Designing a minibinder against FabG

The target is 3-oxoacyl-[acyl-carrier-protein] reductase FabG from Enterobacteriaceae.

Target sequence: MTQRIALVTGGSRGLGKNAALKLAAKGTDIILTYHSNRQAALEVVAEIEQKGVKAAALALNVADTSSFESFALEVETLLQQRWQRGTFDYLLNNAGIVSTSPLHRPAKRSLTS

Starting binder sequence: SKREEYRRRVKEWIEKLIPPKLHPGNTVIIIFDPELPEEPEEYELELKDKNGVKRVRVILIKPN

Structure prediction before any mutation:
């Protein structure tokens, strides 16, 4: 019986928070991320833990790809320390790959928006 | 096509965020994107690192 673990980006508010709570209600452990509002993230962790599963929060700015290697090490460490595992099962990305629409035919659009 | 470009950007982003060693071979990646033109799409993605190739399922969801 392997416990399911979901990593939910942008999980401290909005759709990410809602998805994390629904996964937790179904018995899934949660690692969620937040950008700058740590207090909101910890409140969500507490709410998830009240559903009887484990949760943790990590900082992540999805716009700062130079920090992704360090973030992945933090996830690996957290998995080992709290779950004695090297992997998680689900990635639910709510944070920002697509704050801009690539669906236009742009003339080589910049990184803005 | 627009879907091919979108899938390419998703792949690049995932490869930067989570290296394949943290994904079991059956990992499901769910992406919420309000800008998706259609709902929902499911496809297989190859993630490559020094240890080989892993295949994961990607599910794209347009929230509301």
């Amino acid at each position: 019986m392997t416990q399911r673990i979901a990593l939910v980006t942008g999980g401290s508010r909005g759709l990410g928070k809602n998805a994390a709570l629904k996964l937790a209600a179904k018995g899934t452990d949660i690692i969620l991320t937040y950008h700058s509002n740590r207090q909101a993230a910890l409140e969500v962790v507490a709410e998830i833990e009240q559903k009887g599963v484990k949760a943790a929060a990590l900082a992540l700015n999805v716009a700062d790809t130079s920090s992704f290697e360090s973030f992945a090490l933090e996830v690996e460490t957290l998995l080992q320390q709290r779950w004695q595992r090297g992997t998680f099962d689900y990635l639910l990305n709510n944070a920002g790959i697509v704050s801009t629409s690539p669906l236009h035919r742009p003339a080589k659009r910049s990184l803005t928006s | 096509s627009k879907r091919e470009e979108y899938r390419r950007r998703v792949k690049e982003w995932i490869e930067k965020l989570i290296p394949p060693k943290l994904h079991p071979g059956n990992t499901v990646i769910i992406i919420f994107d309000p800008e998706l033109p259609e709902e929902p799409e499911e496809y297989e993605l190859e993630l490559k690192d020094k240890n080989g190739v892993k295949r994961v399922r990607v599910i794209l969801i347009k929230p509301n």

All structures and binding outcomes here are computed predictions, not laboratory measurements.

1. How would V28S with E35P change the interaction with the target? Result: The pair is predicted to weaken it and is dropped. Val28, in the binder's first strand, rests against target Tyr90 and pairs its backbone with target Leu91, while binder loop residue Glu35 grazes target Leu103. The mutant cannot be placed reliably. Serine suits strands less well than valine, which may matter, but proline could also distort the loop.

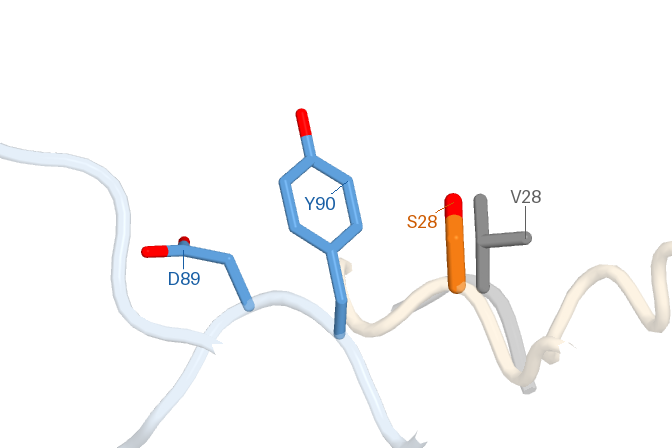
V28S near target Asp89 and Tyr90, with the old side chain gray, the new one orange and target residues blue. Here and below, any dashes link polar atoms that lie close in one sampled model; the description keeps to bonds found in a majority of the models.

2. What is the binding outcome of L17F with I18D? Result: Predicted binding is greatly impaired, so neither is kept. Binder Leu17, in the first helix, nestles among target Leu60, Phe68 and Phe71, and binder Ile18, in the following loop, meets target Leu7 and Phe88. No dependable pose emerges. Burying aspartate among hydrophobic groups is probably costly, and phenylalanine may be too bulky.

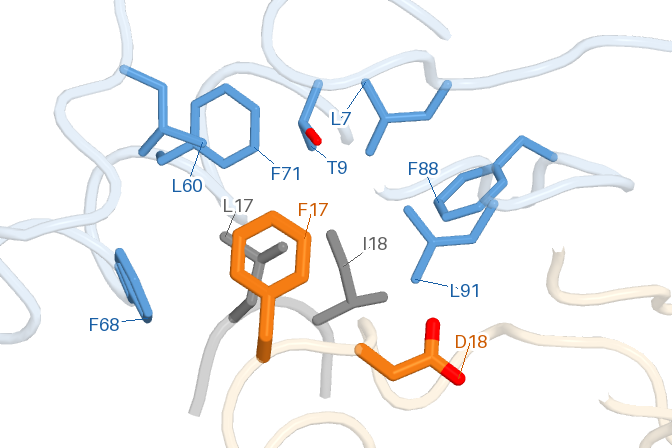
L17F and I18D among target Leu7, Leu60, Phe68, Phe71 and Phe88.

3. Does P34E compromise binding relative to the best design so far? Result: No, it is predicted to roughly match it, and the starting design stays. Neither proline nor glutamate at this binder loop position holds a lasting contact with the target, which may explain the tolerance.

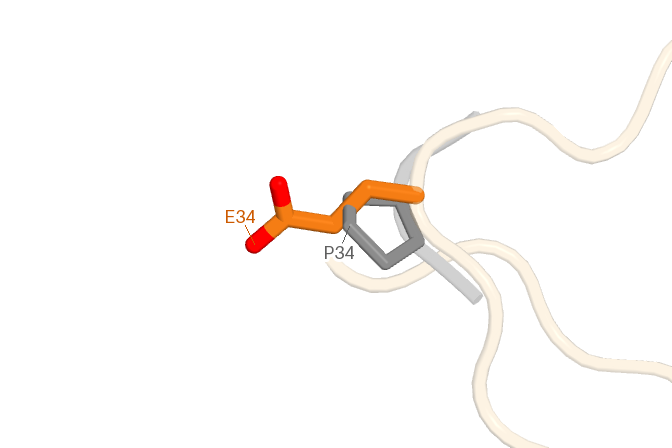
P34E, with no target residue near enough to be drawn.

4. Is I29E with I30V a gain, a loss or a wash? Result: A predicted loss, and both are discarded. Binder strand residues Ile29 and Ile30 lie against target Leu91 and Leu92 respectively, and the latter isoleucine forms backbone hydrogen bonds with target Leu91 and Asn93. The mutant's placement is uncertain. A charge and a shorter side chain plausibly give these leucines poorer hydrophobic cover.

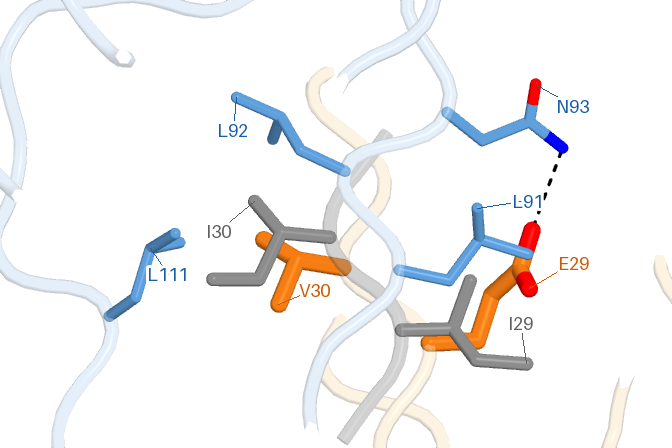
I29E and I30V beside target Leu91, Leu92 and Asn93.

5. What effect do V10D and P19A have on affinity? Result: Computed affinity falls sharply, and the starting design stays. Binder helix residue Val10 has no persistent target contact, while binder loop residue Pro19 touches target Ala72. With no trustworthy mutant pose, contacts explain little. Aspartate may destabilize the helix, or losing proline may loosen the loop.

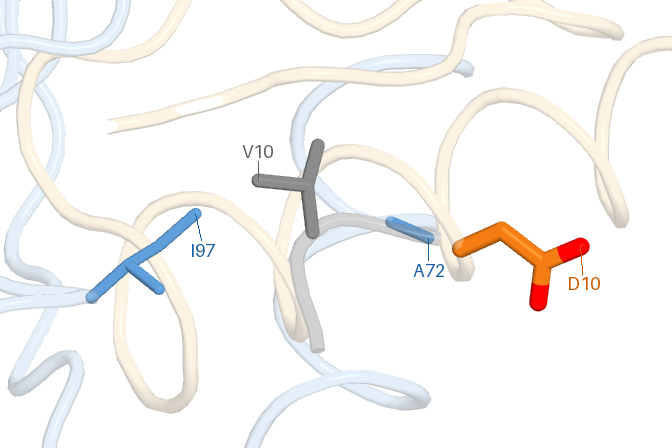
V10D, with the variant laid onto the earlier design's pose and target Ala72 and Ile97 shown.

6. How would L22Q with F32E change the interaction? Result: They are expected to weaken it and are set aside. Binder loop residue Leu22 fits against target Ala72, Val75, Glu76 and Phe88, while binder strand residue Phe32 covers target Leu92 and pairs its backbone with target Asn93. The mutant finds no convincing pose. Both mutations put polar groups on largely nonpolar surfaces, so either could be responsible.

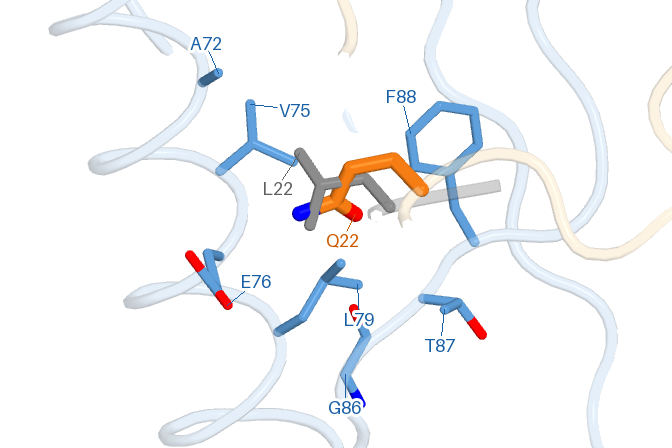
L22Q among target Ala72, Val75, Glu76 and Phe88.

7. How does binding fare with L17D and I29E? Result: Modelled binding is severely impaired, and neither carries forward. Acidic side chains replace the binder's helix leucine, which faces target Leu60, Phe68 and Phe71, and its strand isoleucine, which faces target Leu91. The new contacts cannot be established, but these hydrophobic partners presumably offer nothing to repay stripping water from a charge.

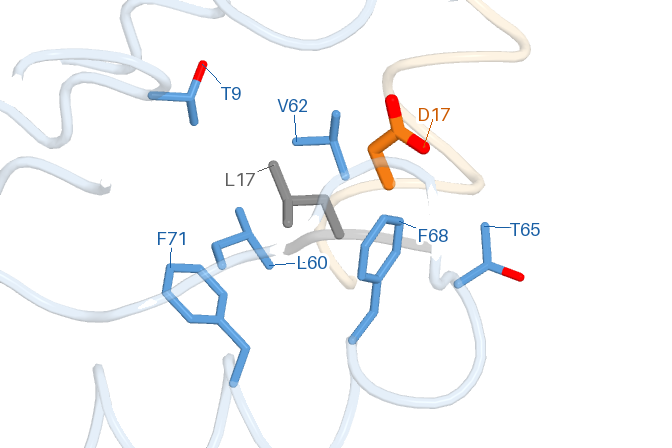
L17D near target Leu60, Val62, Phe68 and Phe71.

8. Does V10L with D33Y compromise binding relative to the best design so far? Result: Yes, it is predicted to, so the pair is dropped. Binder helix residue Val10 lacks a stable target partner, and binder strand residue Asp33 only brushes target Val98. Both replacements are larger and might cause crowding, but the mutant's pose is unreliable and the cause remains unclear.

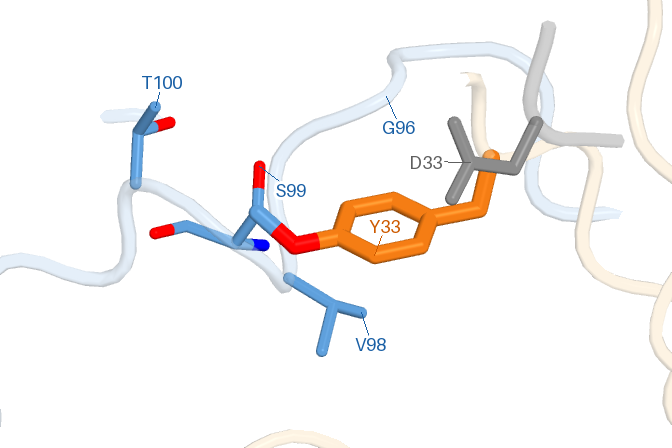
D33Y near target Gly96, Val98, Ser99 and Thr100.

9. Is H23M with P34E a gain, a loss or a wash? Result: A predicted gain, and both loop mutations enter the best design so far. Binder Met23 touches target Phe88 as histidine did, and binder Glu34 still has no steady partner. Elsewhere, binder Trp13 gains a hydrogen bond to target Asn93 and binder Ile31 reaches target Asn93 and Ile97, although binder Leu22 leaves target Ala72. Because P34E alone changed little in round 3, H23M is the likelier cause, perhaps because flexible, nonpolar methionine fits the aromatic ring better.

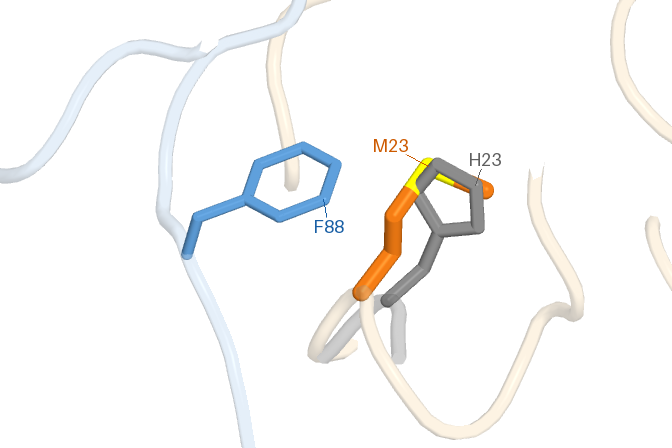
H23M beside target Phe88.

10. What do T27S and V28L do to affinity? Result: They have no discernible predicted effect and are not adopted. In the binder's loop, Thr27 skims target Phe88, Asp89 and Tyr90, whereas serine skims only Asp89. In the strand, binder Leu28 preserves valine's contact with target Tyr90 and its backbone bonds to target Asp89 and Leu91. Binder Met23 also reaches target Leu91. These conservative swaps seem to leave the essentials intact.

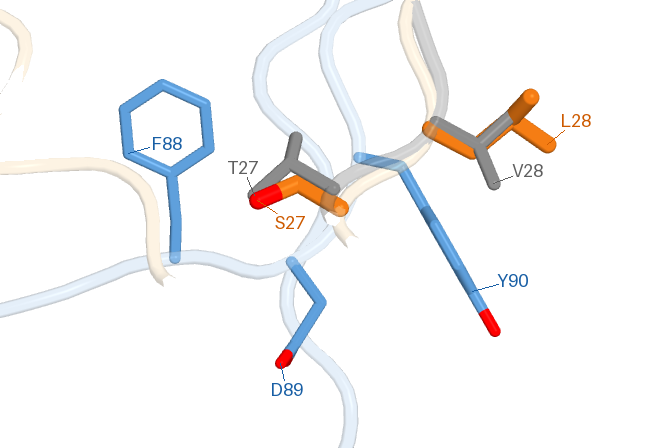
T27S and V28L beside target Phe88, Asp89 and Tyr90.

11. How would I30K with I31L change the interaction? Result: They are predicted to weaken it greatly, so both are rejected. Binder Lys30 retains the strand's backbone bonds to target Leu91 and Asn93 and still lies against target Leu92. Binder Leu31 keeps target Asn93 but loses Ile97, and binder Trp13 loses its hydrogen bond to target Asn93. A charge beside leucine, altered side-chain branching, or both may be costly even with the backbone pairing intact.

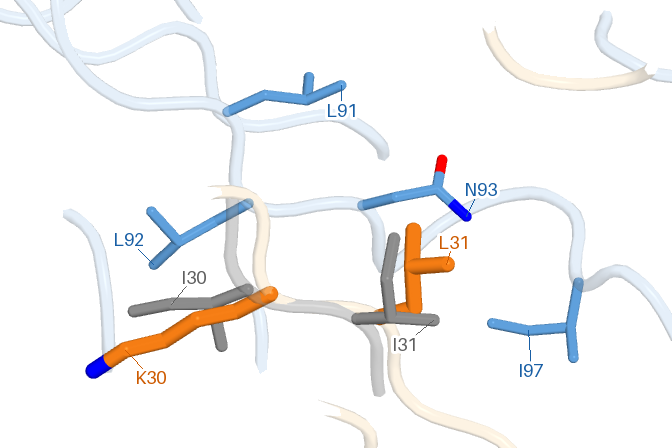
I30K and I31L with target Leu91, Leu92, Asn93 and Ile97.

12. What is the binding outcome of R9H with E38D? Result: Predicted binding improves, and both carry forward. Binder helix residue Arg9 only grazed the target stretch from Val98 to Leu103. Histidine settles against target Ile97, Thr100, Ser101 and Pro102, hydrogen bonding to Thr100 and the Ile97 backbone. Binder Tyr6 also gains target Leu103, and binder Asp33 and Glu35 engage target His104. Binder loop position 38 has no steady contact before or after. The contacts suggest that a compact polar ring suits this site, though R9H is never tested alone.

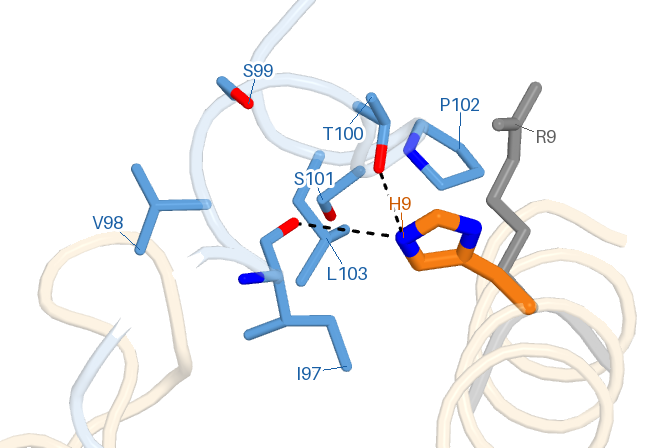
R9H beside the target stretch from Ile97 to Leu103.

13. Does L17N with P24N compromise binding relative to the best design so far? Result: Yes, modelled binding is weaker, and neither is kept. Binder Asn17 retains target Phe68 but loses Leu60 and Phe71, and its helix neighbours Trp13 and Lys16 also shed contacts. In the binder's loop, Asn24 keeps proline's contact with target Thr87 and adds a hydrogen bond, while binder Thr27 engages target Phe88 and Asp89. The helix's losses apparently outweigh the loop's gains.

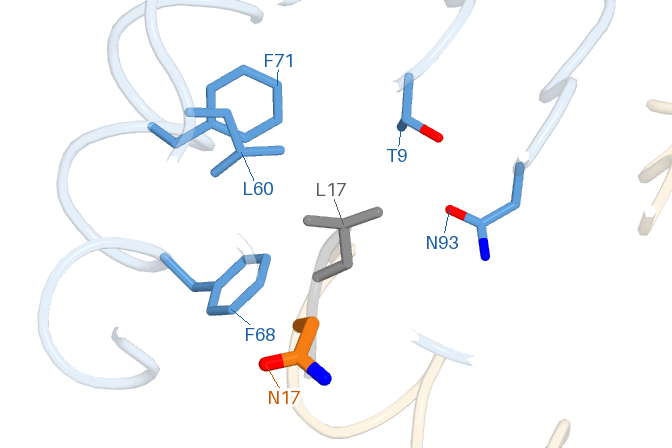
L17N near target Leu60, Phe68 and Phe71.

14. Is L17R with F32M a gain, a loss or a wash? Result: A large predicted loss, so both are discarded. Binder Arg17 hydrogen bonds to the backbone of target Val62 but gives up target Leu60 and Phe71. Binder Trp13 loses target Phe68, Gly96 and its bond to Asn93. On the strand, binder Met32 keeps phenylalanine's partners and adds target Ala19. This points toward the charge in the hydrophobic patch, without clearing F32M.

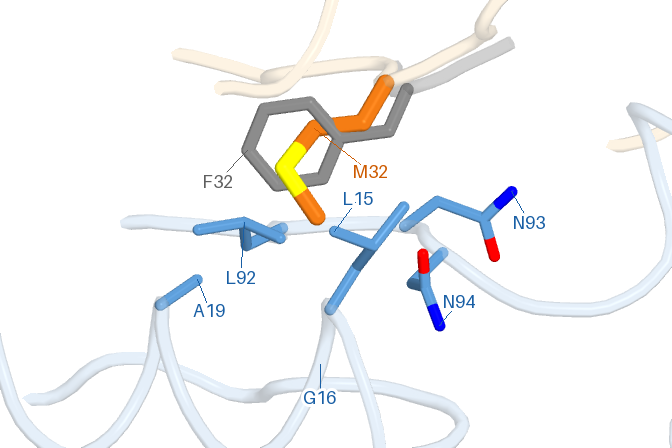
F32M among target Leu15, Ala19, Leu92, Asn93 and Asn94.

15. What effect do L22N and E35S have on affinity? Result: Predicted affinity decreases, and both loop mutations are dropped. Binder Asn22 keeps the backbone bond to target Phe88 and bonds to the backbone of target Gly86, but loses leucine's packing against target Val75, Glu76 and Phe88. Binder Ser35 touches target Leu103 and His104 as glutamate did, yet binder His9 loses contacts with target Ile97 and Thr100. The new hydrogen bond seemingly cannot offset these losses.

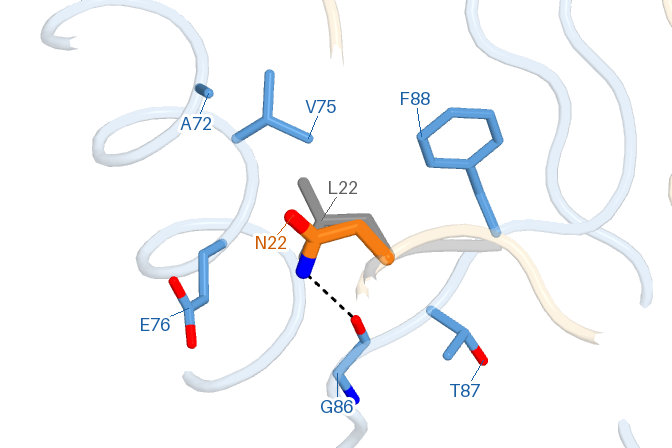
L22N near target Val75, Glu76, Gly86 and Phe88.

16. How would P24R change the interaction? Result: It is predicted to strengthen it, and the mutation is kept. In the binder's loop, proline leaned on target Thr87. Arginine instead lies against target Asp89, forms a salt bridge with it and makes a backbone hydrogen bond with target Phe88. The complementary charge, and perhaps the backbone NH that proline lacks, appear to outweigh repulsion from nearby target Arg85. Binder Ile18 also trades target Leu7 for Ala72 and Val75.

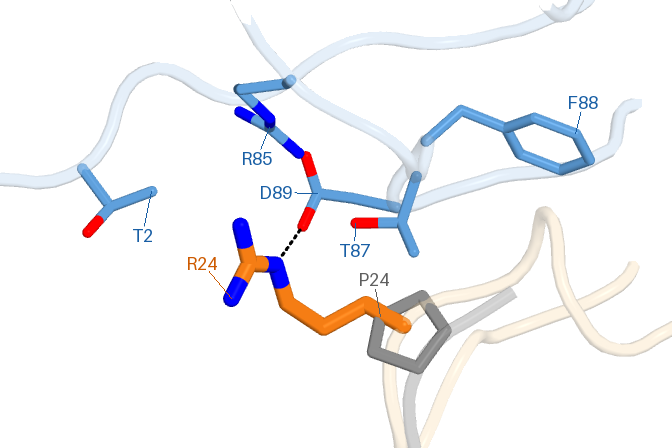
P24R with target Arg85, Thr87, Phe88 and Asp89.

The best design overall carries R9H, H23M, P24R, P34E and E38D. It is predicted to bind far better than the starting design, with a confidently modelled interface.

Final sequence: SKREEYRRHVKEWIEKLIPPKLMRGNTVIIIFDEELPDEPEEYELELKDKNGVKRVRVILIKPN

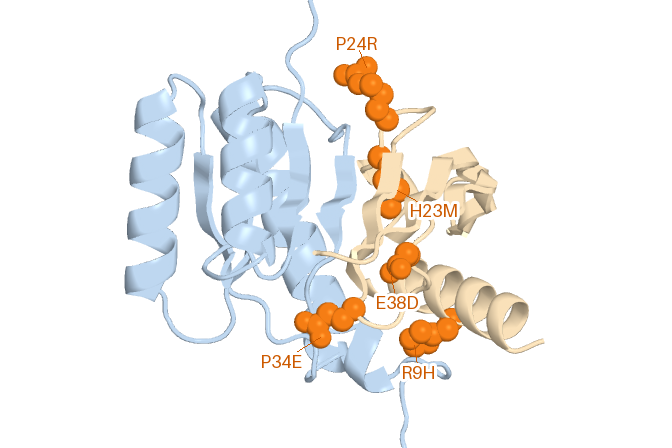
The final complex, with the target pale blue, the binder pale orange and side chains that differ from the start as orange spheres.

The predictions favor a binder that pairs a strand with the target and surrounds it with hydrophobic side chains. Binder positions 28, 30 and 32 supply backbone bonds to target Asp89, Leu91 and Asn93. Nonpolar residues suit positions 28 to 32, with valine or leucine tolerated at 28. Binder Leu17 covers target Leu60, Phe68 and Phe71, while binder Ile18, Leu22 and Met23 gather around target Phe88. Binder Trp13 also makes broad contact, though it is never mutated.

Around this core, the predictions favor polar residues with specific partners: histidine at binder position 9 for target Ile97 and Thr100, and arginine at 24 for target Asp89. They disfavor charged or polar replacements at binder positions 17, 18, 22, 29 and 30, although that evidence comes from paired mutations. Every variant that replaces binder Leu17 or Leu22 fares worse, even when it adds a hydrogen bond, so the predictions favor preserving hydrophobic packing before adding polar contacts.